Substitutions in a nanobody against a Bacteroidota winged helix-turn-helix regulator

A helical tyrosine, offering both an aromatic face and a hydrogen-bonding hydroxyl, marks the site on the target, a winged helix-turn-helix transcriptional regulator from Bacteroidota. Nothing here is measured: every structure is predicted, and every effect is judged from the computed interface.

Target sequence: MNPPLFDLTYCPIVPALEVIGGKWKPLVVYHIYLGAQRFGSLLRCIPTISKTMLTQQLRELERDGLLHREVFAEVPSRVEYTLTQTGLSLLPVLKAIGAWGRQLKEQQAVPELVA

Starting nanobody: QVQLVESGGGLVQAGGSLRLSCAASGRTFELVLMGWFRQAQGKEREFVATIELLLEYKYYTNSVKGRFTISRDDATNTVYLQMNSLKPEDTAIYYCAAAKKFDEDLLGKPEGYDYWGQGTQVTVSS

The two are predicted to dock like this:
């Protein structure tokens, strides 16, 4: 017996969006991948995010197992964020999203409208 | 470790075109940038172009914008530099470079790159 071709009680896109939905979480993961490992670095790399929003995004990403938060015992203490194995597994998804977004931007390029 | 191998250099007349290739091998999964520097006789090594390997943001020095295009083949660990409208001042040894971390302040500086190729000569005659 073959499994159903389409199971209406489950859509695999839903759990993915529950974890990475919104524009901030993919951007935060991307910049951590690039090496922005501290709160201040992430604020500089994503200048449109508020401090409150970045705090919330980092906590949710840690809760969902995409990043690891490490506190270094020094004075003042240093906090760094790195991607977990699950967080690294998101990178091909980000690549695909970026490729599609680039394609959309190219299709939306219109001639000058002034006449 | 990572090894970078350039190819595609040579002699070309002014106004001509060349395409350089850089193939990366080894532990390439950790790379975030690949790009090109060049060094003319008696001068310091200078930045030409780099590409960020996940989302393909592209960066160029001002003197090559509009003439040179950096690109990546998604199926391979190979980066290309298409050089059009070549000028005698483009004559140099071209080095492929790669980095494990992105640092905006070091993007155009040799210190921002961890691995280097042996270089390929590009000569543009009048």
């Amino acid at each position: 017996m073959n499994p159903p071709l389409f199971d209406l009680t489950y859509c695999p896109i839903v759990p993915a969006l529950e974890v990475i939905g919104g524009k901030w979480k993919p951007l935060v993961v991307y910049h951590i991948y690039l090496g922005a490992q501290r709160f201040g670095s992430l604020l500089r790399c994503i200048p449109t995010i508020s401090k409150t929003m970045l705090t919330q995004q980092l906590r949710e990403l840690e809760r969902d197992g995409l990043l690891h938060r490490e506190v270094f015992a020094e004075v003042p203490s240093r906090v760094e964020y790195t991607l977990t194995q699950t967080g690294l597994s998101l990178l091909p998804v980000l690549k695909a999203i970026g490729a599609w977004g680039r394609q959309l931007k190219e299709q939306q390029a219109v001639p000058e409208l002034v006449a | 470790q990572v090894q970078l191998v350039e190819s595609g250099g040579g002699l070309v007349q002014a106004g001509g075109s060349l395409r350089l290739s850089c193939a990366a091998s080894g532990r390439t999964f950790e790379l975030v940038l690949m790009g090109w520097f060049r060094q003319a006789q008696g001068k310091e090594r200078e930045f030409v172009a780099t590409i960020e390997l996940l989302l393909e943001y592209k960066y160029y020095t001002n003197s090559v914008k509009g003439r040179f295009t950096i690109s990546r083949d998604d199926a391979t660990n190979t980066v290309y530099l298409q050089m059009n409208s070549l000028k005698p001042e483009d004559t140099a040894i071209y080095y492929c470079a790669a980095a494990k971390k992105f640092d905006e302040d070091l993007l155009g500086k040799p210190e921002g790159y961890d691995y280097w190729g042996q270089g390929t000569q590009v000569t543009v005659s009048s």

Numbering is sequential along each chain rather than by an antibody scheme, and all substitutions are in the binder. Initially, its CDR2 residues E52, L54, L55 and Y57 surround target Y30. V32 in CDR1 rests against target Y33 and L34, and F102 in CDR3 meets target L34.

The first mutant, L55F/Y57I, changes two residues lying against target Y30, of which L55 also makes a backbone hydrogen bond to target R102. Predicted binding goes up, and both substitutions are carried forward. F55 keeps the leucine's contacts and adds target L94, K95 and G98, while I57 only grazes Y30. The ring's wider coverage probably helps, although neither substitution is tested alone.

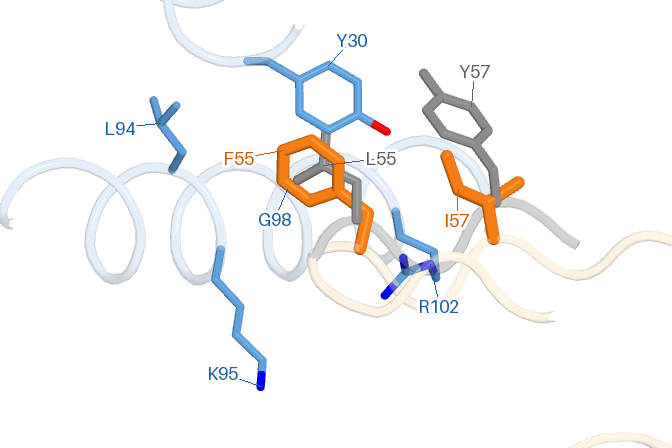
L55F/Y57I, with old side chains in gray, new ones in orange, and target Y30, L94, K95, G98 and R102 in blue. These views use one predicted model apiece and draw its polar contacts as dashes; the text follows the consensus of the predictions, so the two can differ.

L31K/E52R/L54M/F102I alters L31, which brushes target Y33; E52, hydrogen-bonded to target Y30; L54, nestled against target Y30, Y33 and L91; and F102, on target L34. The binder is predicted to hold the target far less firmly than the best design so far. It cannot be placed reliably, but the charge reversal beside target Y30 is one plausible cause.

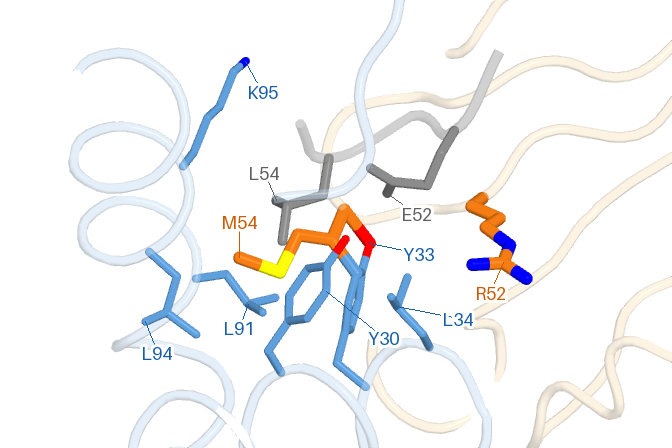
L54M and E52R beside target Y30, Y33, L34 and L91.

V32I/L53Y/L54G/K101G changes V32, L53 and L54, all neighbours of target Y33, and K101, which lies against target G35. Predicted affinity is greatly reduced, with no dependable binding geometry. Glycine at 54 removes a whole hydrophobic side chain, which may contribute.

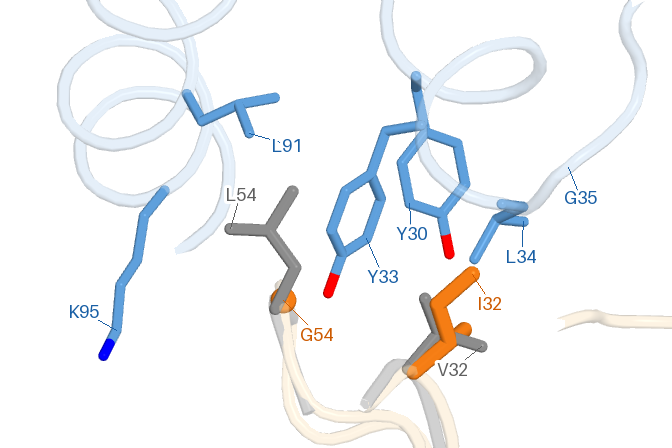
L54G and V32I, overlaid on the earlier design's pose, with target Y30, Y33, L34 and L91.

V32I/K101N enlarges the valine against target Y33 and L34 and shortens the lysine against target G35. This leaves a much weaker predicted binder, whose placement is uncertain. There may be little room for an extra carbon at 32, though the asparagine could share responsibility.

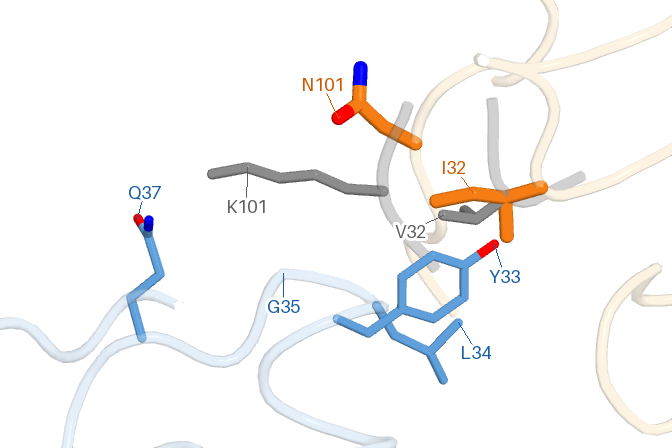
V32I/K101N with target Y33, L34, G35 and Q37.

L31I/V32P/L53I/E56I replaces V32 and three peripheral residues: L31 and L53 near target Y33, and E56 near target K95. Computed binding drops sharply, and contacts cannot be assigned. Proline restricts the backbone and may distort CDR1.

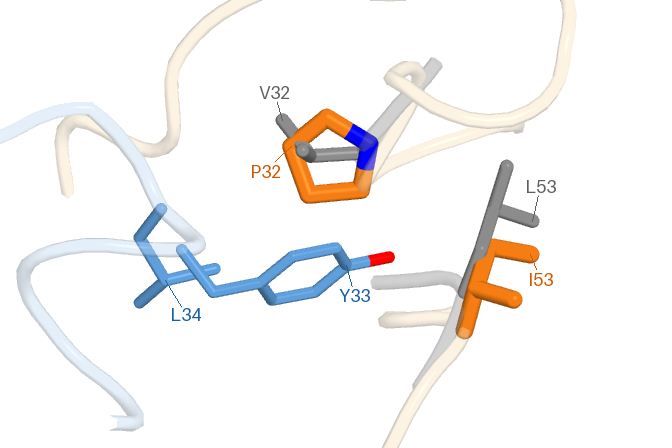
V32P and L53I with target Y33 and L34.

E52V/K101V puts valines in place of the glutamate bonded to target Y30 and the lysine on target G35. The modelled binder holds the target much less firmly. No trustworthy arrangement emerges, but a valine side chain cannot accept the tyrosine's hydrogen bond, a likely cost.

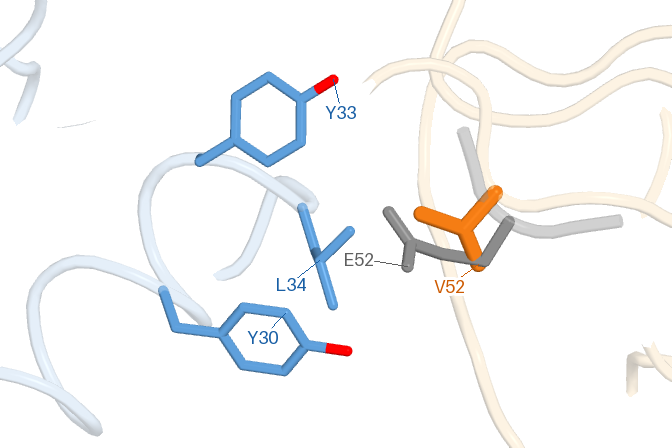
E52V with target Y30, Y33 and L34.

E52F/F55V replaces the same glutamate and the ring spanning target Y30, L94, K95 and G98. Expected affinity is strongly reduced, and the binder's position is unresolved. Losing both a polar partner and broad ring contact could account for this.

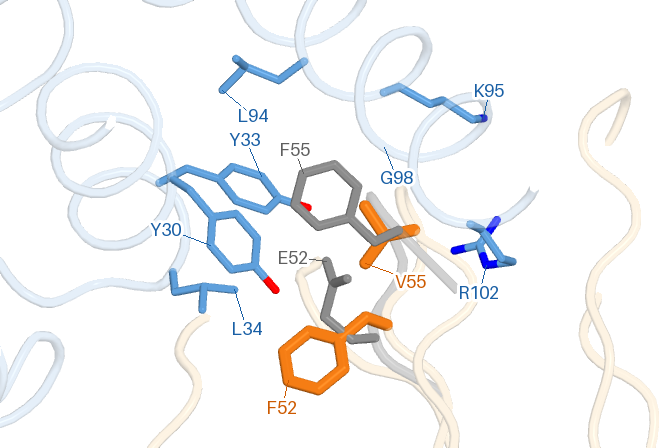
E52F/F55V, overlaid on the earlier design's pose, with target Y30, L34, L94 and G98.

L53V/F102L trims L53, at the edge of target Y33, and F102, which meets target L34 through its side chain and a backbone-to-backbone hydrogen bond. The pair gives a stronger predicted binder and joins the best design so far. Both positions keep their contacts, while framework R72 no longer sits near the like-charged target K95. Reduced repulsion may help, but the contacts at the substituted positions do not explain the gain.

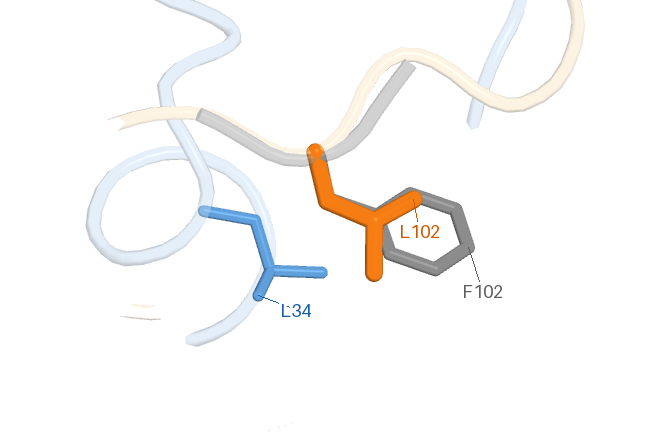
F102L with target L34.

E52F/L54V changes the glutamate against target Y30 and L34 and the leucine against target Y30, Y33 and L91. Predicted binding falls steeply, with no reliable docking. The ring at 52 presumably cannot stand in for the carboxylate, and valine may fill the leucine's space poorly.

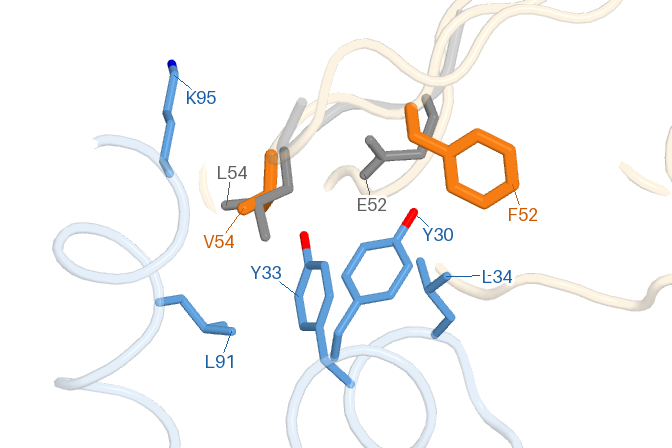
E52F/L54V with target Y30, Y33, L34 and L91.

L54Q/K101M replaces that leucine and the lysine beside target G35. The binder is expected to hold the target far less firmly. Its contacts are uncertain, but a polar amide probably suits the aromatic and aliphatic surroundings of position 54 badly.

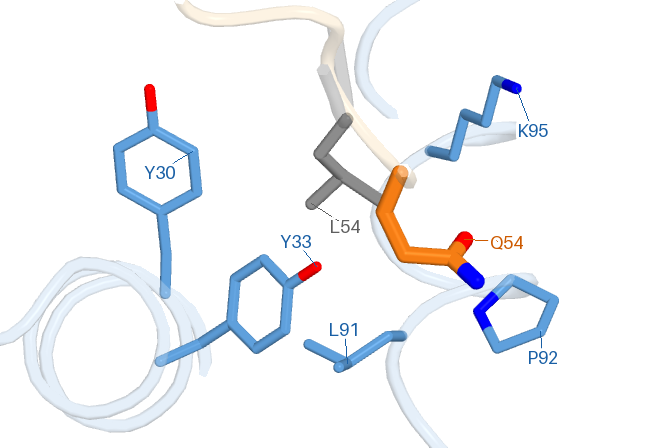
L54Q with target Y30, Y33, L91 and K95.

L54V/F55M alters the adjacent hydrophobic residues that share target Y30. Computed affinity is greatly reduced. V54 retains the leucine's partners and adds target K95, whereas M55 loses target K95 and G98. Binder E56 gains a salt bridge to target K95, and binder L31 a backbone hydrogen bond to target Y33. These additions apparently cannot make up for the fit of leucine and phenylalanine, so new contacts alone need not mean a better design.

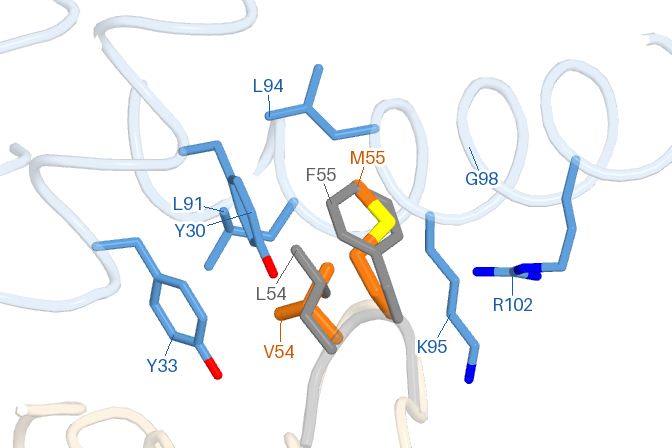
L54V/F55M with target Y30, Y33, L91, L94, K95 and G98.

K101R/L102R changes the CDR3 residues against target G35 and L34. It leaves an about equally good predicted binder and is not carried forward. Binder R101 only skims those residues, while binder R102 keeps both the contact and the backbone bond with target L34. A bond between backbones needs no particular side chain, which may explain the tolerance.

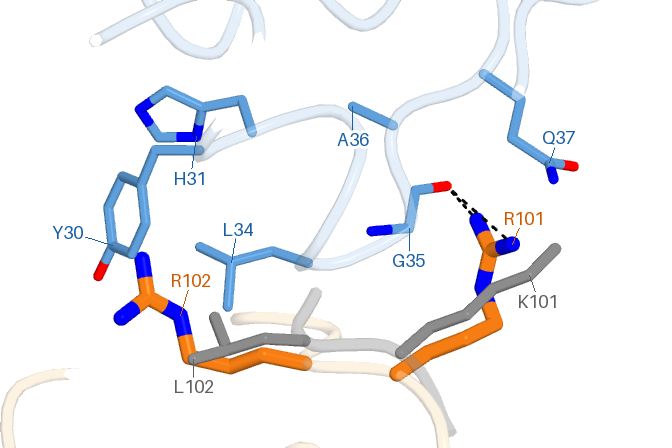
K101R/L102R with target L34, G35 and their neighbours.

E52W/F55H replaces the hydrogen-bond partner of target Y30 and the ring reaching target L94 and G98. Modelled binding goes far down, and the complex is poorly defined. Tryptophan may crowd the tyrosine, while histidine offers less hydrophobic surface than phenylalanine.

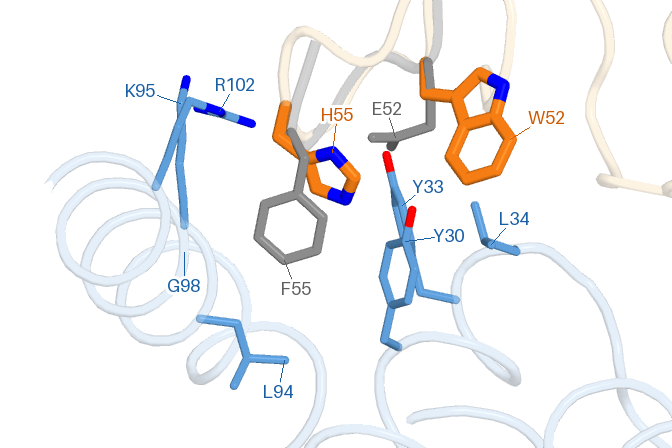
E52W/F55H, overlaid on the earlier design's pose, with target Y30, L34, L94 and G98.

V32T/E52D changes the valine on target Y33 and L34 and the glutamate bonded to target Y30. The binder's predicted hold is much looser, with no settled orientation. Both substitutions are conservative, yet aspartate may fall short of the tyrosine, and threonine brings a hydroxyl into a nonpolar contact.

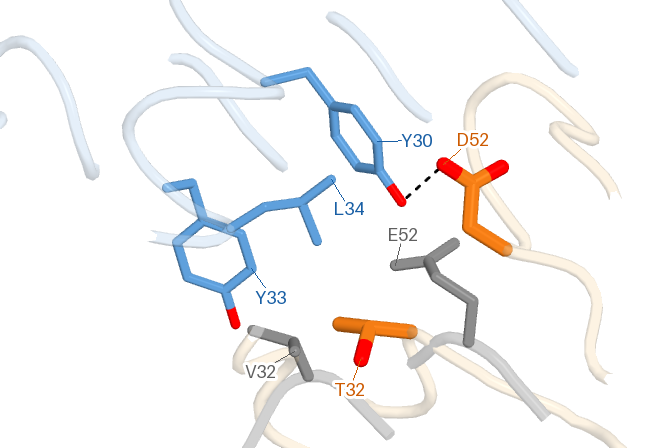
V32T/E52D with target Y30, Y33 and L34.

L54F/F55R replaces the leucine against target Y33 and L91 and the phenylalanine against target L94 and K95. Predicted affinity is severely reduced. Without a credible pose the cause is conjectural: F54 may be too bulky, and R55 would bring positive charge near target K95 and R102.

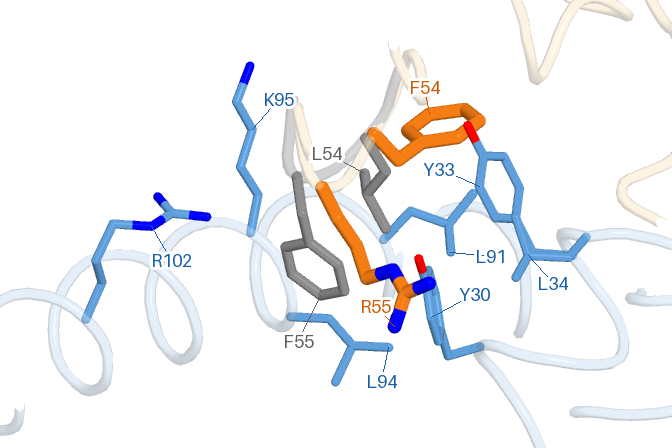
L54F/F55R, overlaid on the earlier design's pose, with target Y30, Y33, L91, K95 and R102.

L31V/K101S/E104R/E111S changes L31, lightly touching target Y33, K101, on target G35, and two CDR3 glutamates without lasting target contact. The result is a stronger predicted binder, and all four substitutions are kept. V31 still brushes target Y33, S101 skims target L34 and G35, and the other two remain without steady partners. These contacts do not explain the gain, which might reflect altered charge or loop shape.

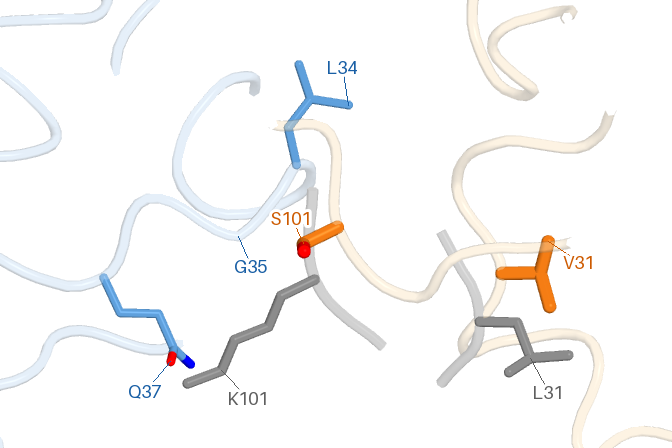
K101S and L31V with target L34, G35 and Q37.

K58T/G108P changes a CDR2 and a CDR3 residue, neither in persistent contact with the target. Predicted binding stays roughly where it was, and the pair is not adopted. Neither new residue engages the target steadily, which probably explains the lack of effect.

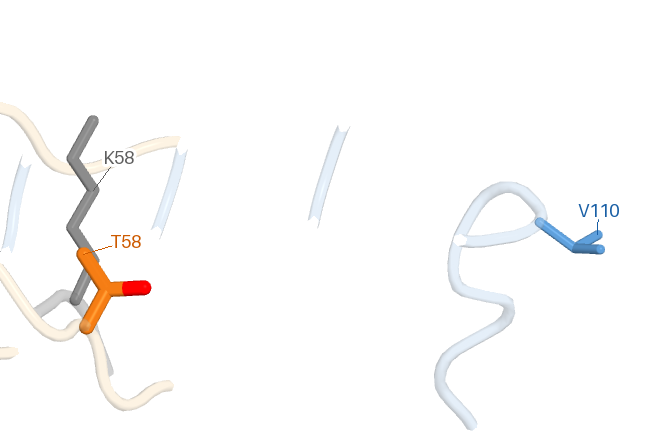
K58T with target V110.

The overall best design carries L31V/L53V/L55F/Y57I/K101S/F102L/E104R/E111S. It is predicted to bind far better than the starting nanobody, with moderate confidence in the modelled interface.

Final sequence: QVQLVESGGGLVQAGGSLRLSCAASGRTFEVVLMGWFRQAQGKEREFVATIEVLFEIKYYTNSVKGRFTISRDDATNTVYLQMNSLKPEDTAIYYCAAAKSLDRDLLGKPSGYDYWGQGTQVTVSS

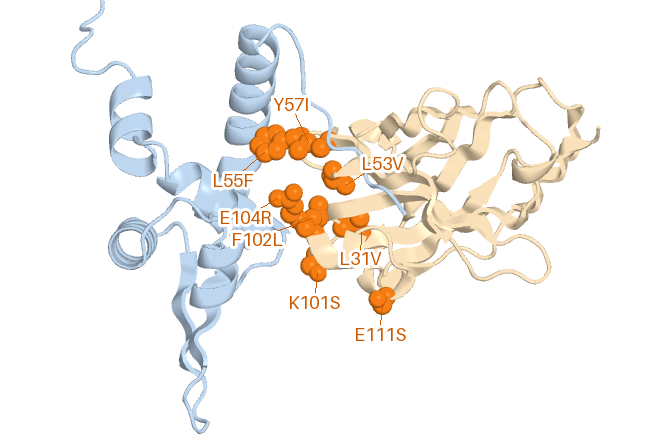
The final complex, with the target in pale blue, the binder in pale orange and side chains that differ from the start as orange spheres.

The predictions favor a closely fitted hydrophobic patch around target Y30, Y33 and L34, with a hydrogen bond to Y30. In the binder, this means a small nonpolar valine at 32, glutamate at 52 to supply that bond, leucine at 54 reaching target L91, and phenylalanine at 55 extending over target L94, K95 and G98. Binder position 102 contributes a backbone bond to target L34 that persists with phenylalanine, leucine or arginine, and peripheral positions such as 31, 53 and 101 allow some variation.

The predictions argue against changing size, shape or polarity at binder positions 32, 52 and 54: every large loss involves at least one of them, even when the substitutions are conservative. Smaller, polar or charged replacements for F55 also appear only in much weaker predicted binders. Because the substitutions always come in combination, these preferences describe the patch as a whole more securely than any single residue.